Interviewer: The target is a bacterial UspA domain-containing protein: MNIVVAYRKSHLHTKLLEEAIKQARTSEGTIHLITSLPGGPRQSVEELDESQNALDEAVQIVEKENIPCEAHLLVRGQSSGEDIVQFAQEHDAGLIIIGVEKKSKVGKFIMGSTAQHVVLQADCPVFTVK

The starting binder is a nanobody, numbered sequentially rather than by an antibody scheme: QVQLVESGGGPVEAGGSLRLSCAASGRTSSIRAMAWFRQAPGKEREFLSVLSKSGNIHSIADSVKGRFTMSRDPAKITVYLQMNGLKPEDTAVYYCAADSRDDPGRPVDLWDMSDWGQGTQVTVSS

Predicted starting complex, target first:
């Protein structure tokens, strides 16, 4: 099974990888870590570097657990949510794992536009991590 | 100022391979990134791969994934594009580009490189 993880280095990155590893062991799956940068006329090389370095670190974490892992830095000119859904379709993903914000100081659950798009538009189950 | 000279293009049969080279001269110590682009007839210029100052290579074009590999000569300011499994749709002018602006605090804009080569033609026949 192909498991797609919408990955950025954030306060959730450990939980994202732990859940991806757990799901991959259960399904004997392959983890696809993706970072989507919409790009545009001002896409910087430094942001590509930072994103690739974060993905490389995450691949090392997953591979230490003896799980097949590929990293994908996507710059395809579309929103991150569209990019993630399209990637999952192209790879016949059986699961998407994505981070969402916990409740704010006033107790509201806050979900960013990328997570909202993926939850609503994906053709496979979406596992949210908070 | 940096000058870039591409070489290694030419005709090749489908399924074949080519290795493009780009040699930089001039103020090469100011180079912050080097990149490969291509432009097929009637199409917009397509980004293929970039080598950053940190030594990372980013190859993000889906159309060539797994077939094209960028590399560098660590002894010289020379980058390469190894092209395998060539297809007729790979026919294009291939450009080497670099950013050599003396502005180390500002990010390198992938789509606004300061220096461009004249290009080398790759023609893939069926």
């Amino acid at each position: 099974m192909n498991i797609v993880v919408a990955y950025r280095k954030s306060h959730l990155h450990t939980k994202l990888l732990e859940e991806a590893i757990k799901q991959a062991r259960t399904s004997e799956g392959t983890i696809h870590l993706i970072t989507s940068l919409p790009g545009g006329p001002r896409q910087s090389v430094e942001e590509l570097d930072e994103s690739q370095n974060a993905l490389d670190e995450a691949v090392q974490i997953v591979e230490k657990e003896n799980i097949p892992c590929e990293a994908h830095l996507l710059v395809r000119g579309q929103s991150s949510g569209e990019d993630i859904v399209q990637f999952a379709q192209e790879h016949d993903a059986g699961l998407i794992i994505i981070g969402v914000e916990k409740k704010s100081k006033v107790g509201k659950f806050i979900m960013g536009s990328t997570a909202q798009h993926v939850v609503l538009q994906a053709d496979c189950p979406v596992f949210t991590v908070k | 100022q940096v000058q870039l000279v591409e070489s290694g293009g030419g005709p090749v049969e489908a399924g074949g391979s080519l290795r493009l080279s780009c040699a930089a001269s001039g103020r090469t110590s100011s180079i912050r990134a080097m990149a490969w682009f291509r432009q097929a007839p009637g199409k917009e210029r397509e980004f293929l791969s970039v080598l950053s100052k940190s030594g990372n290579i980013h190859s993000i074009a889906d159309s060539v994934k797994g077939r094209f590999t960028m590399s560098r000569d660590p002894a010289k300011i020379t980058v390469y594009l190894q092209m395998n499994g060539l297809k007729p749709e790979d026919t294009a002018v291939y450009y080497c580009a670099a950013d050599s602006r003396d502005d180390p605090g500002r990010p390198v804009d992938l789509w606004d490189m300061s220096d461009w080569g004249q290009g080398t033609q790759v023609t893939v026949s069926s």

Where does it sit?

Designer: Where a target loop runs into a helix. In the binder's CDR3, V108 and L110 pair their backbones with target V45 and Q43. In CDR2, V50 rests against target V45 and H58 hydrogen-bonds to target D49. Nothing here is measured in a lab: every structure and outcome is a computed prediction.

Interviewer: Rate L110→F: helps, hurts, or neutral?

Designer: It hurts predicted binding. Leucine packs against target Q43, V45 and L48. With the larger phenylalanine, the design has no reliable pose, so the cause is unclear.

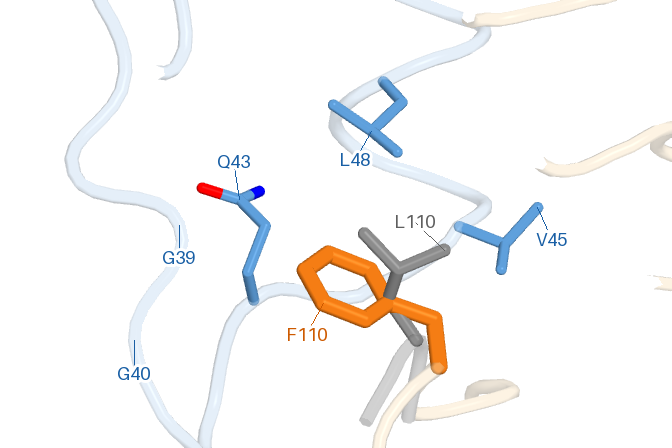
L110→F near target Q43, V45 and L48, with the old side chain gray, the new one orange and target residues blue. In every panel, a dashed line is a polar contact in that particular model; only those that persist from model to model count as bonds in the text.

Interviewer: Does V108→W compromise recognition of the target?

Designer: Yes, predicted recognition is compromised. Valine nestles against target V45 and E46 while its backbone hydrogen-bonds to both. Tryptophan yields no dependable placement, perhaps because it is too bulky.

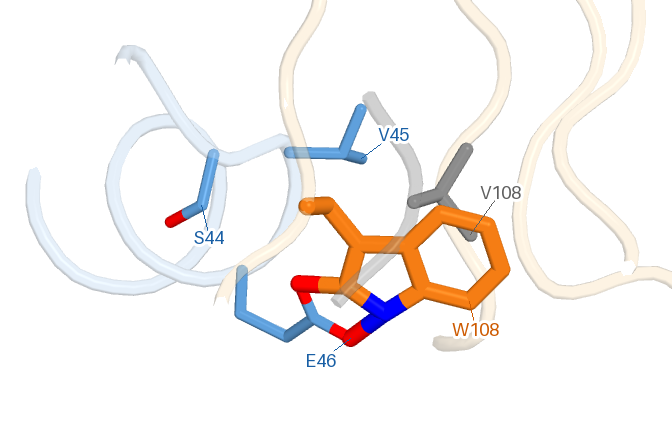
V108→W near target S44, V45 and E46.

Interviewer: Before I order S54→P, does it hurt binding?

Designer: Yes, predicted binding suffers, and the pose becomes uncertain. This CDR2 serine has no steady target contact to lose, but proline might distort the loop.

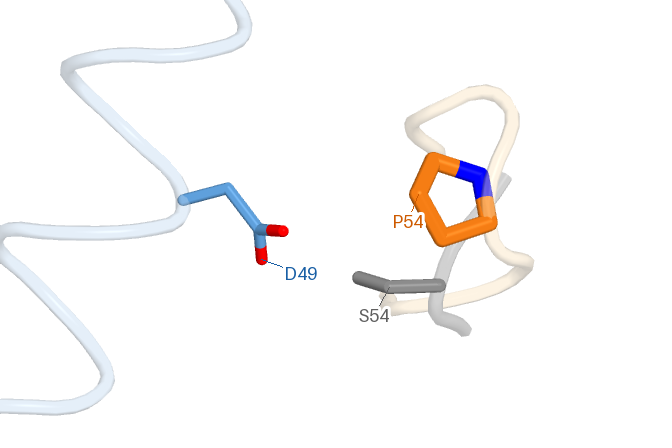
S54→P near target D49.

Interviewer: How would you rate V108→P?

Designer: It hurts in the prediction, leaving no convincing pose. Proline changes the side chain and removes the backbone NH, either of which could disturb the fit against target V45 and E46.

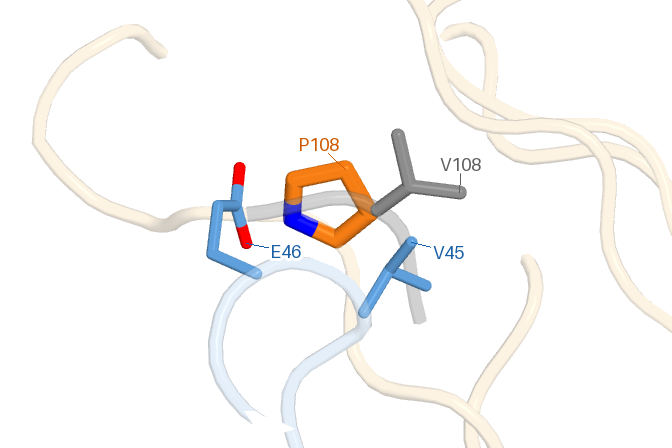
V108→P near target V45 and E46.

Interviewer: Does P107→S compromise recognition?

Designer: No, predicted recognition is about the same. Either residue at this CDR3 position only grazes target S44 and E46. The parent sequence keeps proline.

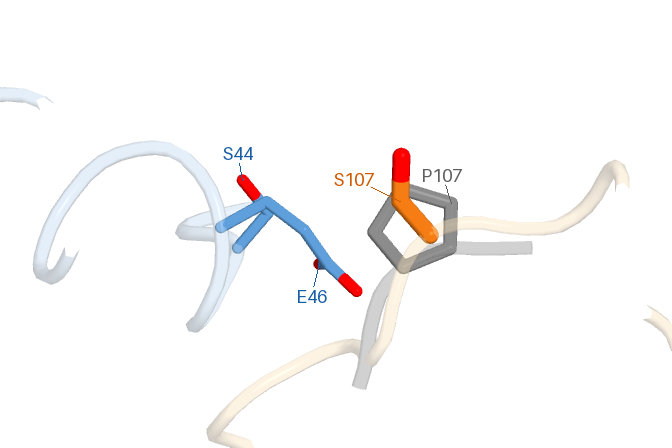
P107→S near target S44 and E46.

Interviewer: If I order H58→V, does binding suffer?

Designer: Yes, it is expected to. Valine cannot replace histidine's hydrogen bond to target D49, which may explain why the design finds no clear pose.

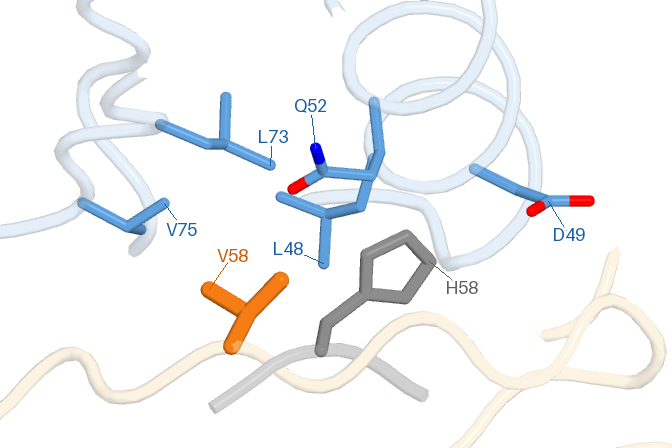
H58→V near target L48, D49 and Q52.

Interviewer: Rate D109→Y.

Designer: It helps predicted binding greatly. The CDR3 aspartate only brushes target P41, R42 and Q43. Tyrosine hydrogen-bonds to R42 and packs against R42 and S44, so its broad ring seems to offer surface that aspartate lacks. Binder W111 also settles against target P41, and framework D62 against target R76. This becomes the parent sequence.

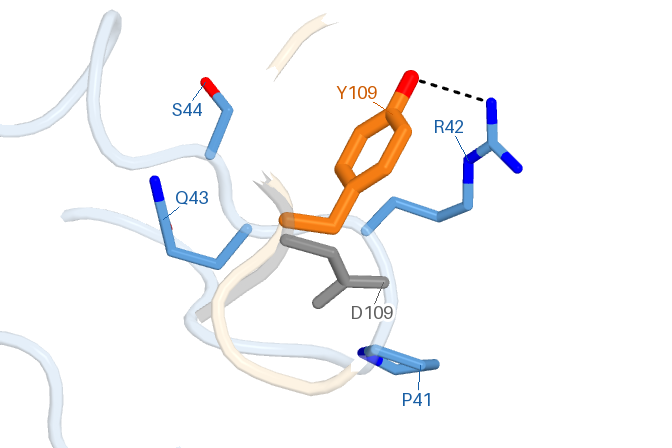
D109→Y near target P41, R42, Q43 and S44.

Interviewer: Does L110→R compromise recognition?

Designer: Yes, in the prediction. Leucine's backbone bond to target Q43 and its packing on Q43 and L48 give way to a hydrogen bond with the backbone of target G40. Binder Y109 also loses its bond to target R42. A long, charged side chain seems a poor match for this partly nonpolar spot.

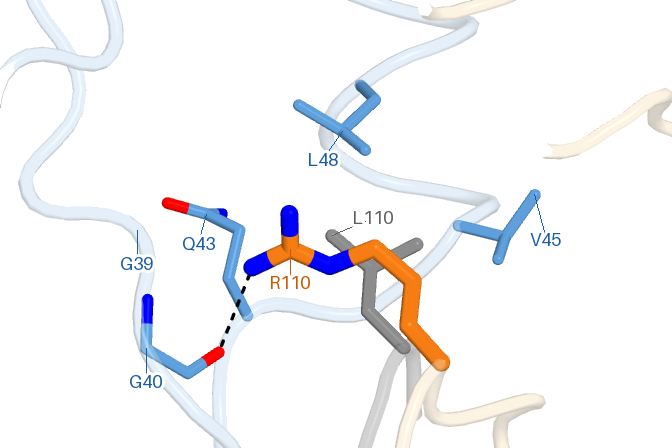
L110→R near target G40, Q43 and L48.

Interviewer: Suppose I order V108→P on the Y109 parent sequence. Does it hurt?

Designer: Yes, predicted binding suffers. The backbone bond to target V45 and the packing there survive, but both contacts with target E46 disappear. Binder P107 gains packing on target S44, while W111 loses it on target P41. Valine stays.

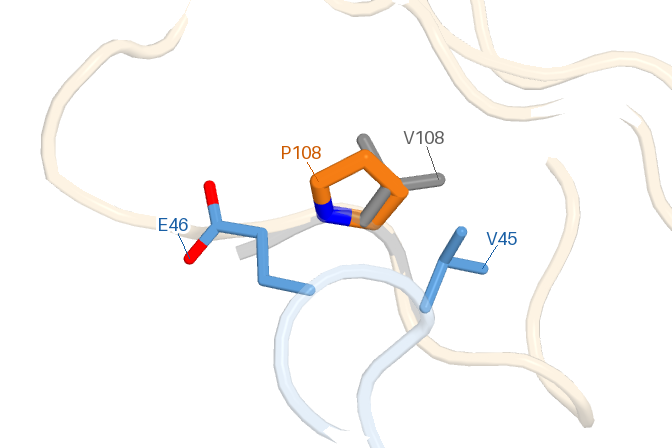
V108→P near target V45 and E46.

Interviewer: W111→Y: helps, hurts, or neutral?

Designer: Neutral, as modelled. This CDR3 tryptophan packs on target P41, whereas tyrosine only skims G39, G40 and P41. That packing appears dispensable, though the parent sequence is unchanged.

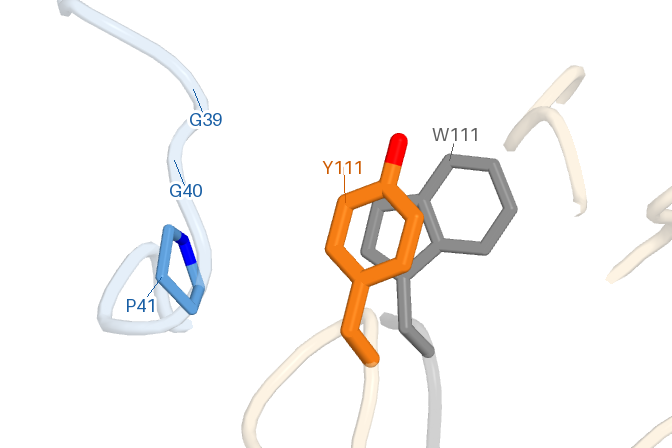
W111→Y near target G39, G40 and P41.

Interviewer: Does N56→R compromise recognition?

Designer: No, predicted recognition improves. The CDR2 asparagine hydrogen-bonds to target D49 and N53 and packs on D49. Arginine gives up the D49 hydrogen bond, keeps the rest, and adds packing on target Q52 and a salt bridge with target D56. Its length and positive charge plausibly suit this acidic helix. The parent sequence now carries D109→Y/N56→R.

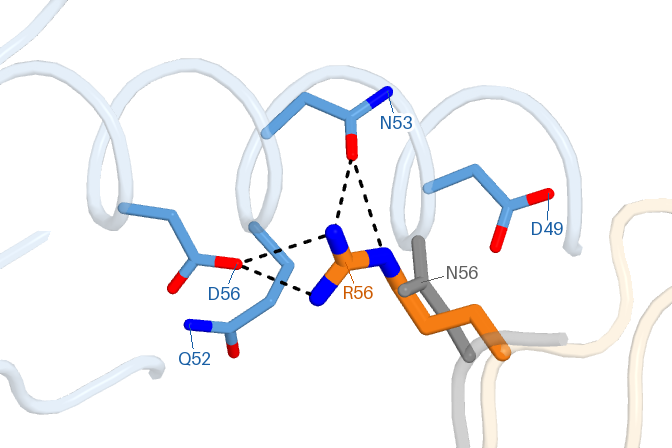
N56→R near target D49, Q52, N53 and D56.

Interviewer: Before I order L110→F on that parent sequence, does it hurt?

Designer: No, it's predicted to be essentially neutral. Like leucine, phenylalanine keeps the backbone bond to target Q43 and packs on Q43 and L48. The same mutation hurt the starting design, so perhaps the added contacts now steady the interface. Leucine stays.

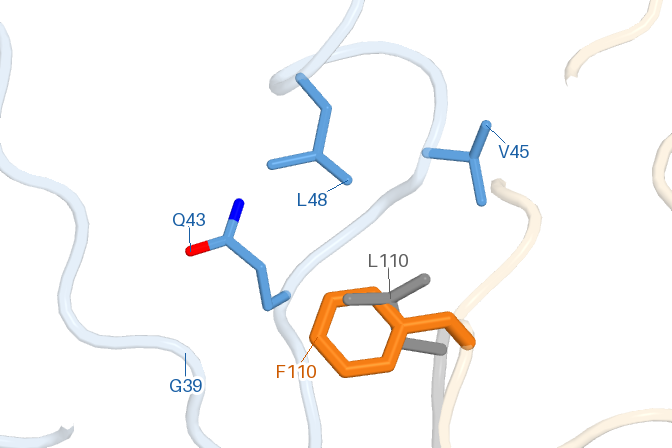
L110→F near target Q43, V45 and L48.

Interviewer: What is your rating for V108→N?

Designer: It hurts predicted binding. The backbone bonds to target V45 and E46 persist, as does packing on V45, but packing on E46 goes. With tryptophan and proline also faring worse, the site seems to prefer valine's compact, branched, nonpolar shape.

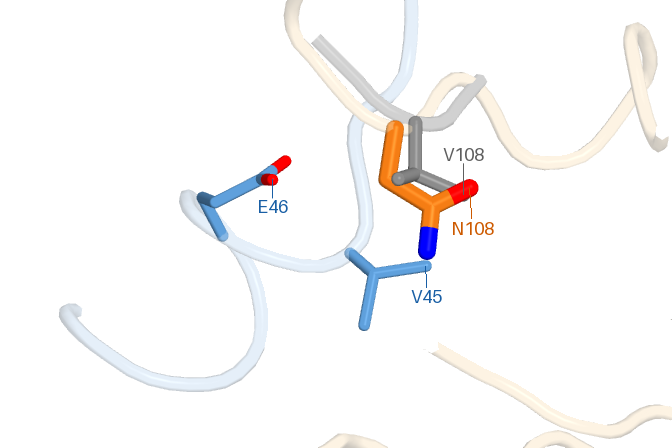
V108→N near target V45 and E46.

Interviewer: Is recognition compromised by R56→S?

Designer: Yes, the prediction worsens. Serine hardly reaches target D49, and arginine's contacts with Q52, N53 and D56 vanish. That supports the idea that reach and charge matter here.

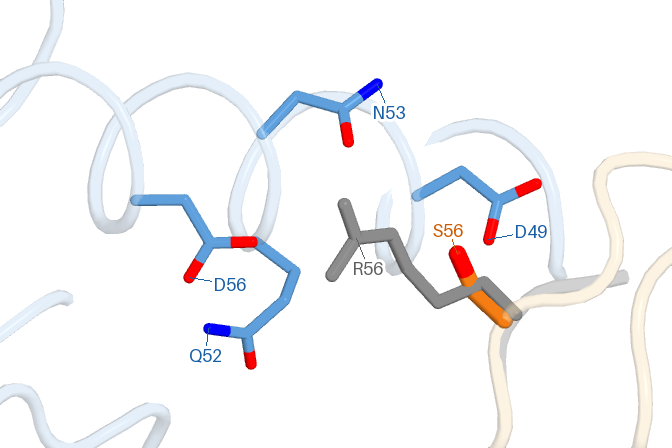
R56→S near target D49, Q52, N53 and D56.

Interviewer: Would ordering G105→D cost me any binding?

Designer: No, it's expected to be about neutral. Neither residue at this CDR3 position holds a steady contact with the target, and the parent sequence retains glycine.

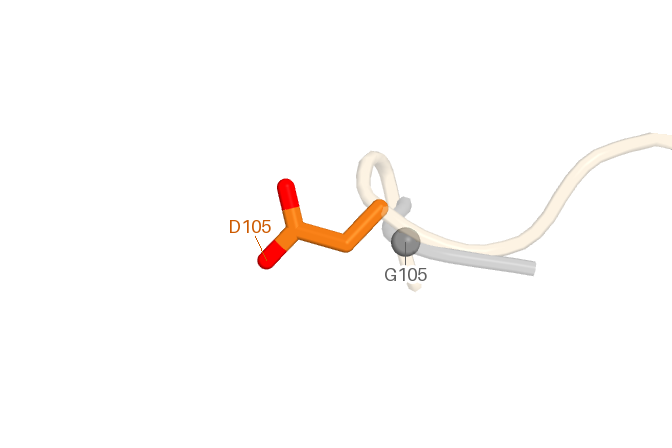
G105→D, with no target residue close enough to draw.

Interviewer: Rate A33→I.

Designer: It hurts in the prediction. The CDR1 alanine lightly touches target V45. Isoleucine packs against it, but binder R56 loses its packing on target D49. The extra bulk may shift how the helix sits.

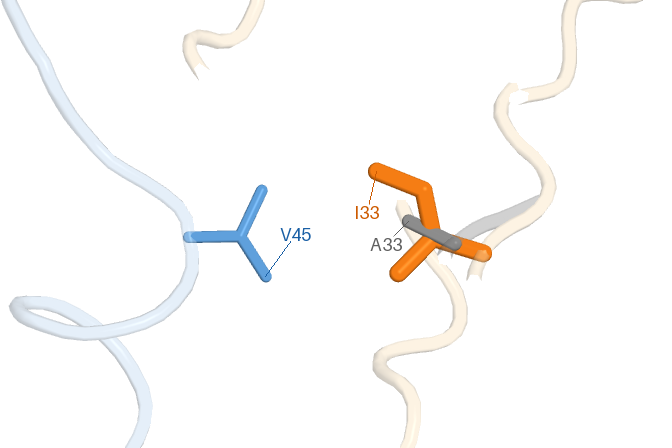
A33→I near target V45.

Interviewer: Does W111→G compromise recognition?

Designer: No, predicted recognition improves. In this parent sequence, tryptophan only grazes target G39, G40 and P41. Glycine forms a backbone-to-backbone hydrogen bond with P41, although binder L110 loses its packing on target L48. Glycine's flexibility may let the backbones meet in a way neither aromatic residue allows. The mutation is kept.

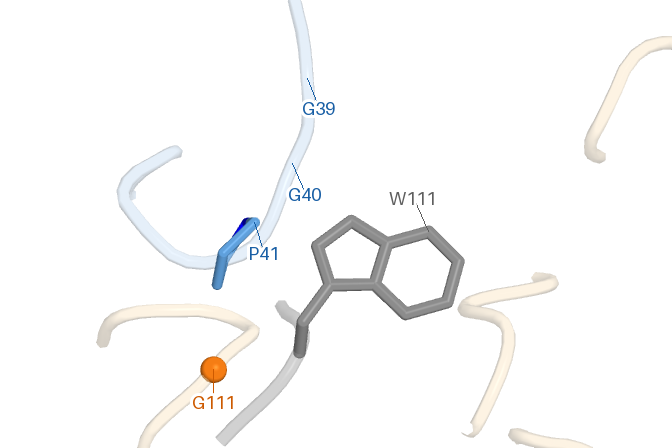
W111→G near target G39, G40 and P41.

Interviewer: Which design is best overall?

Designer: N56→R/D109→Y/W111→G. It is predicted to be far better than the start, though its modelled interface is only moderately confident.

Its sequence is: QVQLVESGGGPVEAGGSLRLSCAASGRTSSIRAMAWFRQAPGKEREFLSVLSKSGRIHSIADSVKGRFTMSRDPAKITVYLQMNGLKPEDTAVYYCAADSRDDPGRPVYLGDMSDWGQGTQVTVSS

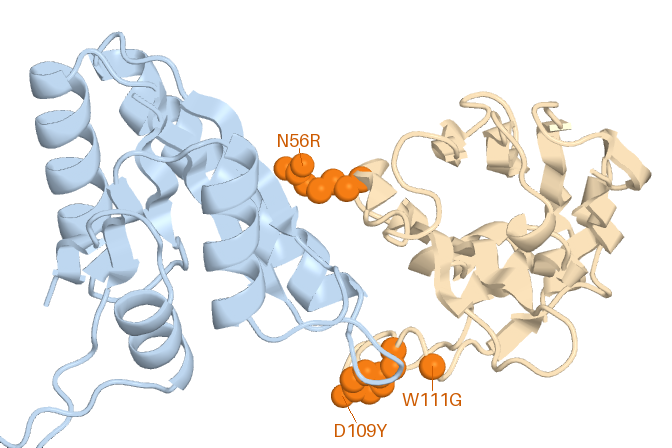
The whole final complex, with the target pale blue, the binder pale orange and side chains that differ from the start as orange spheres.

Interviewer: So what does this target want from a binder?

Designer: The predictions favor a CDR3 that pairs its backbone with the target: V108 with V45, L110 with Q43 and G111 with P41. That calls for compact valine at 108, a nonpolar side chain at 110, with leucine the safer choice, and flexible glycine at 111. Between them, tyrosine at 109 lies against target R42 and S44.

Along the helix, they favor a polar CDR2. In the final model, binder S52, S54 and H58 all hydrogen-bond to target D49, while long, positive R56 reaches target N53 and D56. Binder V50 supplies nonpolar packing on target V45.

Binder positions 105 and 107 tolerate the changes tried. The predictions argue against tryptophan, proline or asparagine at 108, arginine at 110, proline at 54, serine at 56, valine at 58 and added bulk at 33.